# Side-chain swaps at the interface of a minibinder with XapR

The starting design was a 75-residue minibinder that laid its second helix and a short strand against the DNA-binding transcriptional activator XapR from Lachnospiraceae.

Target sequence: MRFDVHEGSTFTLKDQLENRIIDLTTLRTPIALNGCETKPLLKESLMAMSIPDSPLLQERSSIPLKELSRQPLILSYRYRKYMLAAFERAGLMCDIYFTCGDARTAMTMAEKGLGIAILPASMQTLSSKLTSCRISGADLTTEILLAWRKEQLPEEIQDFLKMWD

Starting design: MTYREELLEVYKEFEEKMDPISFVYVIIRAFKIAEKHGRNPDLLSGVAFNLKGMSKEDYIEAVEEIIEELLEADQ

Modelled complex:
């Protein structure tokens, strides 16, 4: 196998990329990279997701960030720091109800009615049980990036990647 | 075109060249196709390569695995 997909791979792949063990990878944000160039491949909103009969979202299509901060939030590790920073920038405090290791677990907990999961919009397609609600009052997004070491790809390939829109 | 048809077309475009640029093109196109058809693109997140170590056979195998994974996820 010439490539791998790894659970918890963001930190490991970041280290491998920065230490020149690999020269090209895809990564989902948030991620801090050192000495690397990136190209966004896909950008999507983070959404509030819960079961449709829950009083938490009340079947509305949008919830203000201020109101969301008062709800029982289920955050995966990837989004915890990002969401806390978003609340802080808005002058809000939140009480995180659960933090879990990955987005799939957060989705499962929300499917059980335990709270509101914050998940990429595309994950709606993986659940027949959850509804999605937009979050207003902040621009909350996640991206999938193509990432590479600055010095490791032939210039021809780097030029190709930079021209991609 | 259907999701399956678009993915297979990307494979055909890769087959003409089978080089590192065309391989990177496959990766980018696969994300765009998944987005266009409302598919979850996370199957391609966290996929890593050492391009300078790959032969043409390695590129072919990798493209085939990427396409197969995306097609299986559609089920």
């Amino acid at each position: 196998m010439r490539f791998d997909v790894h659970e918890g791979s963001t930190f490991t792949l970041k280290d491998q990329l920065e230490n020149r063990i690999i020269d090209l990878t895809t990564l989902r944000t948030p991620i801090a990279l050192n000495g690397c160039e990136t190209k966004p491949l896909l950008k999507e909103s983070l959404m509030a997701m819960s079961i449709p009969d829950s009083p938490l979202l009340q079947e509305r299509s949008s919830i203000p960030l201020k109101e969301l901060s008062r709800q029982p939030l289920i955050l995966s590790y990837r989004y915890r720091k990002y969401m806390l920073a978003a609340f802080e920038r808005a002058g809000l405090m939140c009480d995180i109800y659960f933090t879990c290791g990955d987005a799939r677990t957060a989705m499962t907990m929300a499917e059980k009615g335990l709270g509101i999961a914050i998940l990429p919009a595309s994950m709606q397609t993986l659940s027949s049980k959850l509804t999605s609600c937009r979050i207003s009052g902040a621009d909350l997004t996640t991206e999938i990036l193509l990432a590479w070491r600055k010095e490791q790809l032939p210039e021809e390939i780097q030029d190709f990647l930079k021209m991609w829109d | 075109m259907t999701y399956r048809e678009e993915l297979l077309e990307v494979y055909k475009e890769f087959e003409e060249k089978m080089d590192p640029i065309s391989f990177v093109y496959v990766i980018i196109r696969a994300f765009k196709i998944a987005e266009k058809h409302g598919r979850n693109p996370d199957l391609l997140s966290g996929v890593a390569f050492n391009l300078k170590g790959m032969s043409k056979e390695d590129y072919i195998e990798a493209v085939e695995e990427i396409i197969e994974e995306l097609l299986e996820a559609d089920q």

Along the binder's helix, Pro20, Ile21, Val24, Tyr25 and Ile28 covered a hydrophobic target patch around Ile157, Phe160 and Trp164, while Phe31 rested against target Thr26, Leu41 and Ile144. The strand paired its backbone with target Asp23, Leu24 and Thr26, and the third helix lay against target Arg2 and Phe3. All structures and effects on binding described here were computed, and none has been tested experimentally. Each mutant was compared with its parent, the best design up to that point.

## I21V+F31E+K32A+E61D

The predicted effect of I21V+F31E+K32A+E61D on binding was detrimental. Binder Glu31 hydrogen-bonded to target Thr26 but lost the phenylalanine's contact with Leu41, and binder Asp61 lost the salt bridge to target Arg2. Binder Val21 kept its partners, and position 32 remained peripheral. A charge beside hydrophobic residues and a broken ion pair were both plausible costs.

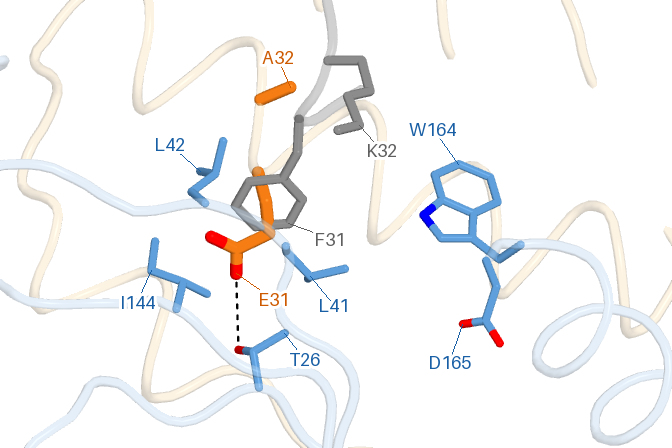
F31E and K32A near target Thr26, Leu41, Leu42 and Ile144, with old side chains in gray, new ones in orange and target residues in blue. Only one of the repeated predictions is pictured each time, with dashes for its possible hydrogen bonds; some don't hold up in repeat predictions, and the text doesn't count them.

## L51Y

Under L51Y, the modeled affinity moved downward. In the loop after the strand, binder Leu51 had nestled against target Asp23 and Leu24. Tyrosine kept Asp23 but exchanged Leu24 for Ile157, suggesting that the larger ring fitted this niche less well. Binder Asp58 also lost its salt bridge to target Arg2.

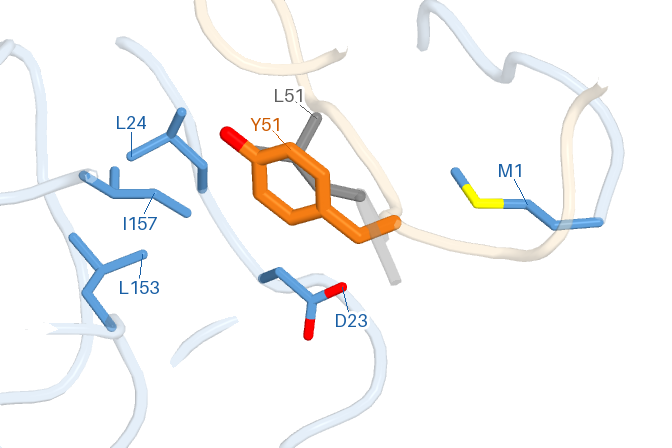
L51Y beside target Asp23, Leu24, Leu153 and Ile157.

## I28R+A34L+S45E+V47Q

Against XapR, I28R+A34L+S45E+V47Q was predicted to be favorable, and the mutant became the parent. Binder Arg28 still lay on target Trp164 and added a salt bridge to Asp165, as suits a long aliphatic stem with a charged tip. Where serine had only grazed the surface, binder Glu45 paired with target Arg28 and Arg78. Binder Gln47 preserved the strand pairing but left target Phe3, and Leu34 had no steady partner. The new salt bridges were the likeliest source of the gain, although no swap was isolated.

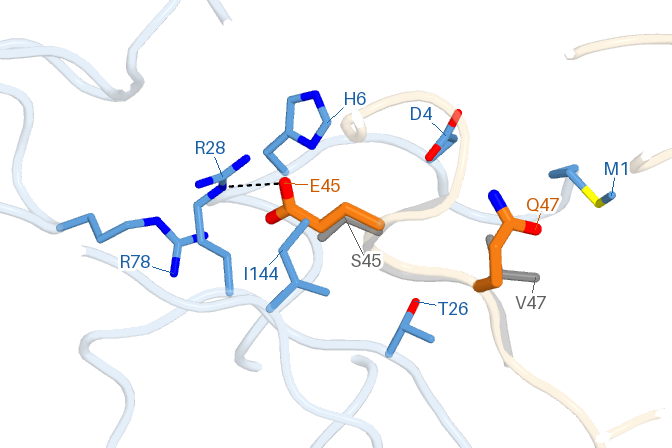
V47Q and S45E with target Thr26, Arg28, Arg78 and Ile144.

## I21V+N40V+P41Y+F49M

For I21V+N40V+P41Y+F49M, binding was expected to be much weaker than the parent's. In the loop before the strand, binder Val40 could not reproduce the asparagine's hydrogen bonds to target Ser122, and Tyr41 gave up the proline's packing against target Leu42 and Ile144. Binder Val21 and Met49 retained the earlier contacts, so suspicion fell mainly on the loop, whose shape may have depended on the rigid proline.

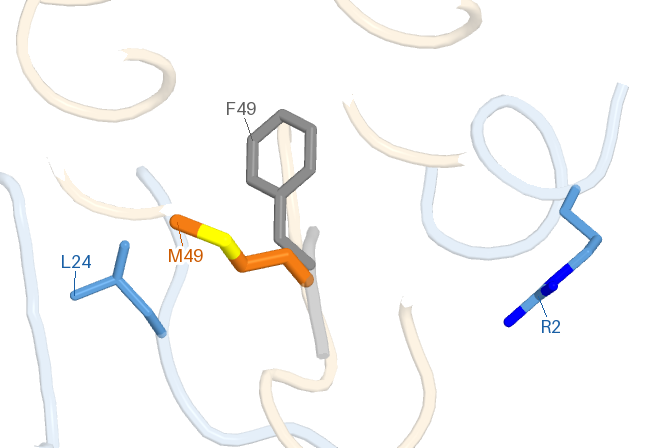
F49M with target Arg2 and Leu24.

## D42E+L43F+L44E

With D42E+L43F+L44E in place, predicted binding fell sharply. The binder shifted on the target: its residue 42 switched from target Arg28 to Arg104, and Glu44 abandoned a backbone hydrogen bond to target Thr26 for contacts with Arg78, Asp102 and Ala103. Binder Phe43 merely brushed the surface. The new ion pairs apparently did not compensate for displacing the loop.

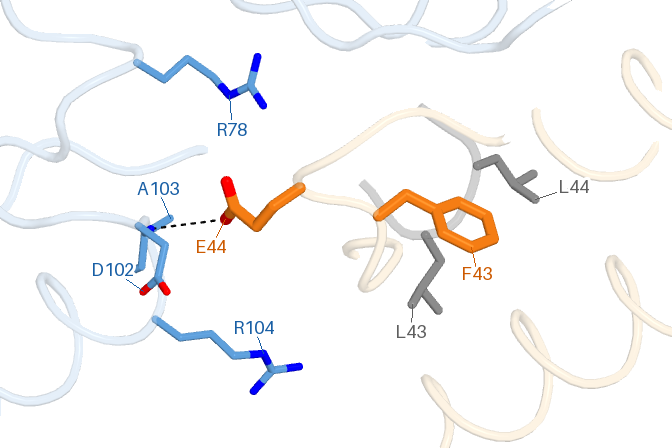
L44E and L43F near target Arg78, Asp102, Ala103 and Arg104, with the old binder superimposed on the new pose.

## F31M

With F31M, computed binding held steady, and the parent was retained. Methionine touched target Leu41, Leu42 and Ile144 just as phenylalanine had. This helix position therefore seemed to need hydrophobic bulk more than an aromatic ring.

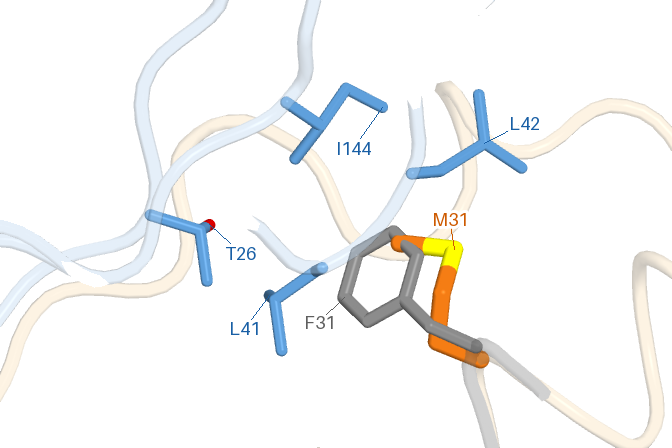
F31M against target Thr26, Leu41, Leu42 and Ile144.

## N50F+A62V+I66L

The predicted effect of N50F+A62V+I66L was strongly detrimental. Binder Asn50 had only skimmed target Ile21 and Asp23, and the two third-helix residues had no steady target contact in the parent. The mutant could not be placed reliably, so contacts did not explain the loss.

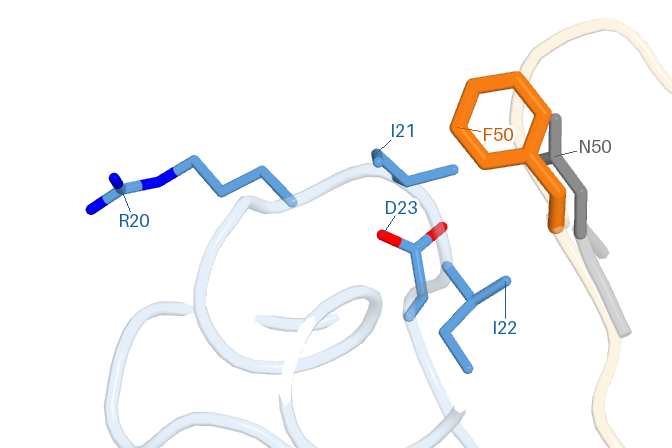
N50F near target Arg20, Ile21, Ile22 and Asp23.

## P20A

Under P20A, the predicted affinity moved upward, and the swap was carried forward. Alanine touched target Ile157 as proline had, while the distant binder Asp42 gained a salt bridge to target Arg104. Removing the proline ring may have let the second helix settle more comfortably, but the local contacts offered no clear explanation.

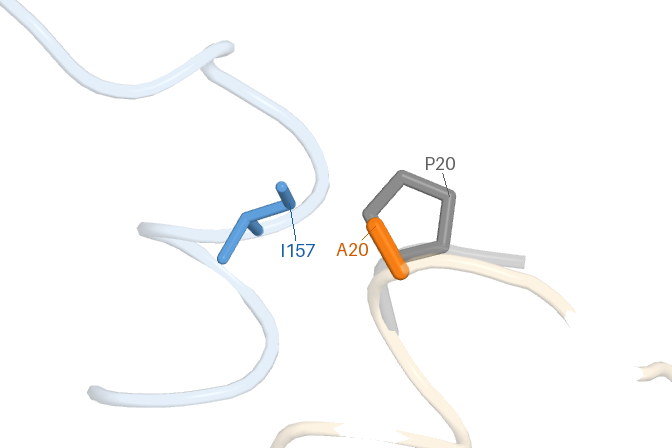
P20A beside target Ile157.

## L51H

Against this target, L51H was predicted to be highly unfavorable. Binder Leu51 had fitted among target Asp23, Leu24 and Leu153, whereas the mutant yielded no dependable bound arrangement. Together with the tyrosine result, this suggested that the niche preferred an aliphatic side chain to a flat, more polar ring.

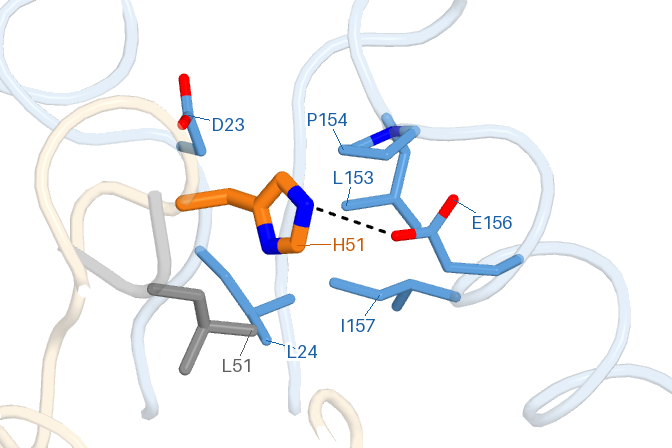
L51H among target Asp23, Leu24, Leu153 and Ile157.

## V24I+F31M+K52S

For V24I+F31M+K52S, expected binding was on par with that of the parent, which was kept. Binder Ile24 added a contact with target Leu24, and Met31 held its hydrophobic partners but lost target Thr26. Binder Ser52 traded the lysine's contacts with target Gln152 for another hydrogen bond to Asp23. Small gains and losses may have canceled.

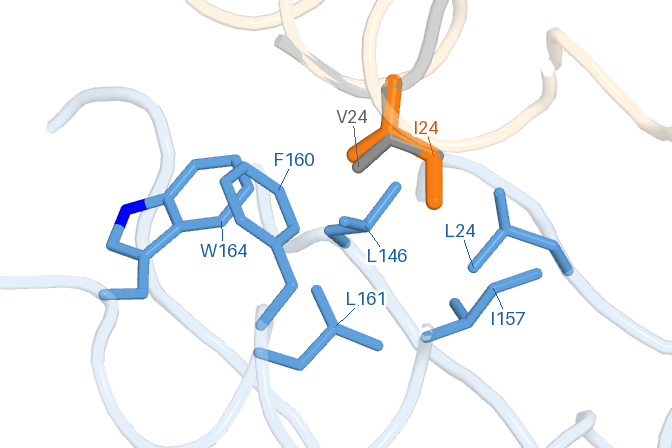
V24I with target Leu24, Phe160 and Trp164.

## V24I+N40D+E69K

With V24I+N40D+E69K in place, modeled binding rose, and this mutant became the parent. Binder Ile24 presented a slightly larger side chain to target Phe160 and Trp164. Binder Asp40 stayed on target Leu126 but lost the hydrogen bonds to Ser122, which binder Pro41 now touched. Binder Glu45 exchanged its salt bridge with target Arg28 for a hydrogen bond to that residue's backbone, and binder Lys69 made no lasting contact. These mixed changes did not single out a cause, particularly as V24I had also appeared in a neutral mutant.

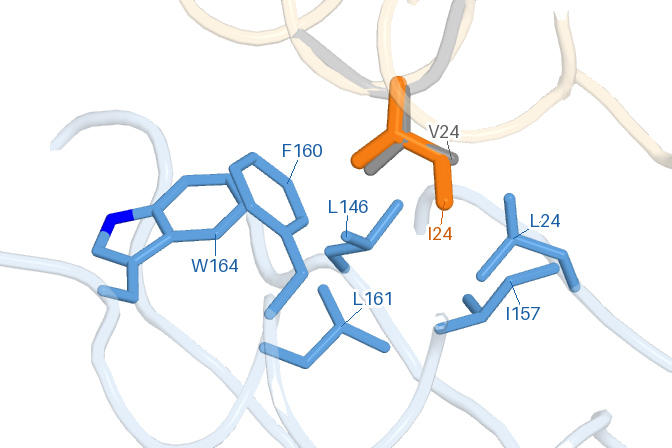
V24I facing target Ile157, Phe160, Leu161 and Trp164.

## R28Y+D40E+E45Q

With R28Y+D40E+E45Q, predicted binding weakened greatly. Binder Tyr28 kept target Trp164 and reached Leu41 but could not pair with Asp165. Binder Gln45 lost both target Ile144 and the hydrogen bond to the backbone of target Arg28. Although binder Glu40 formed a salt bridge with that arginine, the result was consistent with the charges at binder positions 28 and 45 being useful.

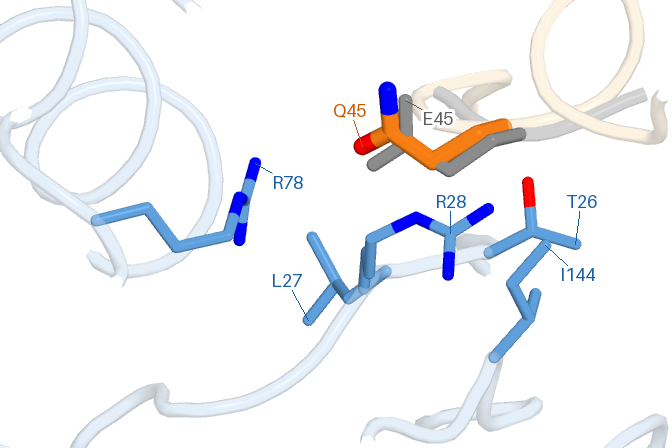
E45Q near target Leu27, Arg28, Arg78 and Ile144.

## E13D+K52S+G53K

The computed effect of E13D+K52S+G53K on binding was neutral, leaving the parent unchanged. Binder Ser52 again added a hydrogen bond to target Asp23, while positions 13 and 53 had no steady partner before or after. The extra bond may have been worth little in competition with water.

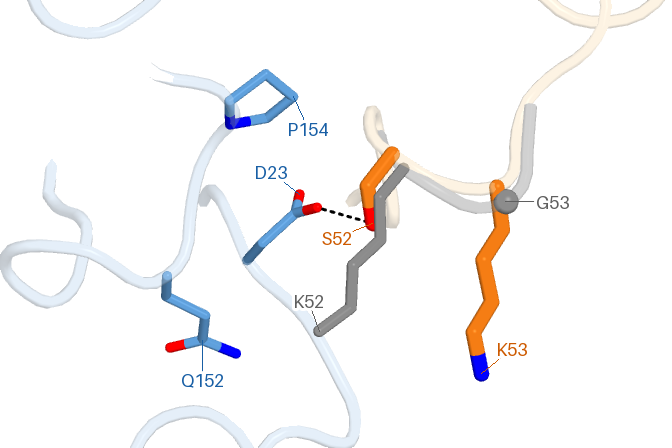
K52S and G53K near target Asp23, Gln152 and Pro154.

## G53K

Under G53K alone, the predicted affinity did not move appreciably, and the swap was not kept. Unlike glycine, the loop lysine lay against target Arg2 and made a backbone hydrogen bond to it, while binder Glu61 and Glu65 reached target Phe3. Contacts with the target's N-terminus thus appeared to add little.

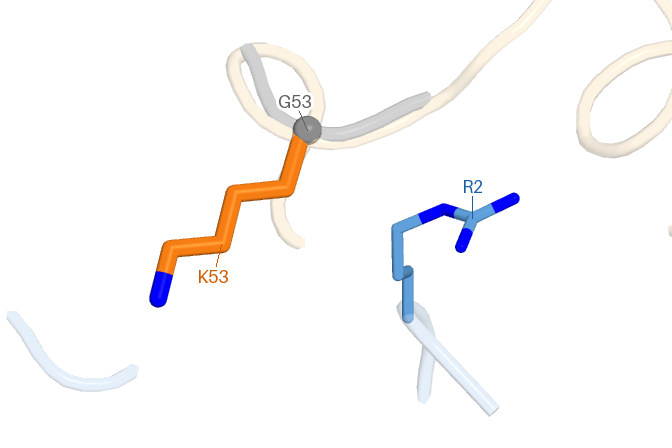
G53K beside target Arg2.

## I21N+D40G+Q47H+L51R

Against XapR, I21N+D40G+Q47H+L51R was predicted to be very unfavorable. No trustworthy complex emerged, so only the parent's contacts could guide interpretation. Binder Ile21 had covered target Glu156 and Phe160, and binder Leu51 had sat against target Leu24 and Leu153. Polar replacements probably suited neither site, although the loop and strand swaps could also have contributed.

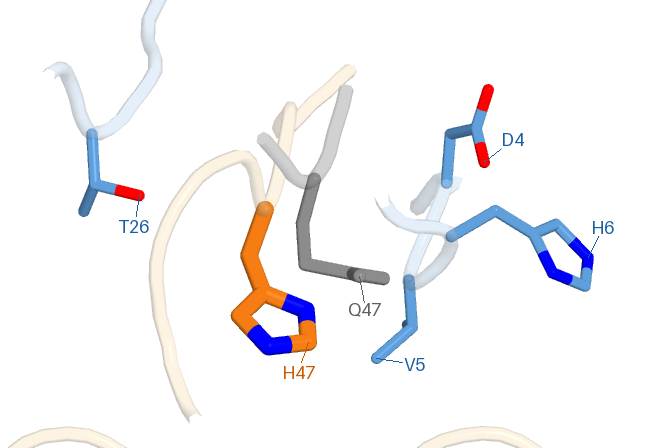
Q47H near target Asp4, Val5, His6 and Thr26.

## Y25A

For Y25A, binding was expected to roughly match the parent's, and tyrosine was retained. Alanine lost the contact with target Phe160, while binder Ile24 gained one with target Leu24. The ring seemed dispensable, perhaps because binder Ile21 and Ile24 already covered the same phenylalanine.

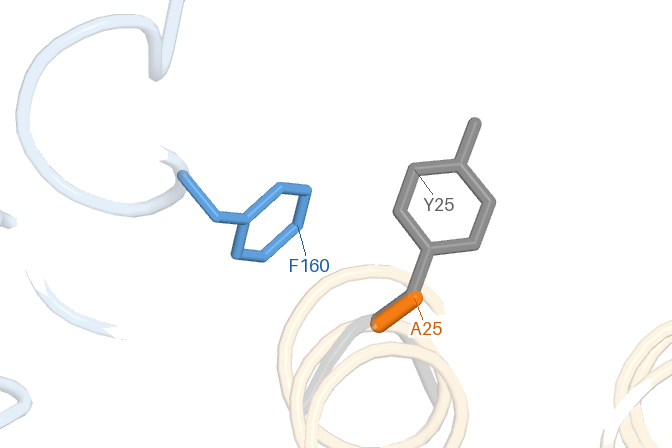
Y25A beside target Phe160.

## L44D+E45S+K52E

With L44D+E45S+K52E in place, modeled binding fell steeply. Binder Asp44 left target Thr26 and paired with Arg78, coming close to the like charge of target Asp102. Binder Ser45 moved from target Leu27, Arg28 and Ile144 to Glu7, and binder Arg28 lost its salt bridge to target Asp165. Binder Glu52 kept its backbone hydrogen bond. As in the mutant containing L44E, an acid at position 44 may have drawn the loop out of place.

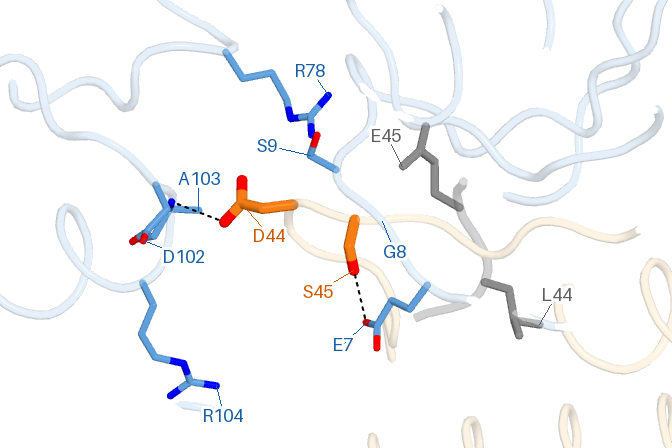
E45S and L44D near target Glu7, Arg78, Asp102 and Ala103, with the old binder superimposed on the new pose.

## P20A+V24I+I28R+A34L+N40D+S45E+V47Q+E69K

The best design combined I28R+A34L+S45E+V47Q, P20A and V24I+N40D+E69K. Its interface was modeled with confidence, and it was predicted to bind far better than the starting design.

Final design: MTYREELLEVYKEFEEKMDAISFIYVIRRAFKILEKHGRDPDLLEGQAFNLKGMSKEDYIEAVEEIIEKLLEADQ

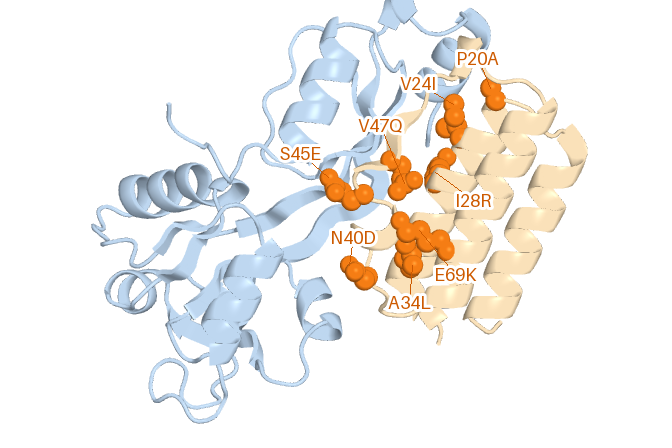
The final complex, with the target in pale blue, the binder in pale orange and side chains that differ from the start as orange spheres.

Overall, the predictions favored a binder that paired its strand backbone with target Asp23, Leu24 and Thr26 and presented a largely hydrophobic helix face. That face carried alanine at position 20 and aliphatic residues at 21 and 24 against target Ile157, Phe160 and Trp164, with phenylalanine or methionine at 31 against target Leu41, Leu42 and Ile144. Complementary charges also appeared useful, though they were never varied alone: binder Arg28 opposite target Asp165, and binder Asp42 and Glu45 beside target Arg28. Binder positions 25 and 53 tolerated the swaps tried.

The clearest predicted preference was for leucine at binder position 51, where both tyrosine and histidine were unfavorable. Less directly, the combined swaps argued against polar residues at 21 or 31, replacement of Pro41, and acids at 44. New salt bridges were not favored when they came with displacement of the loop leading into the strand.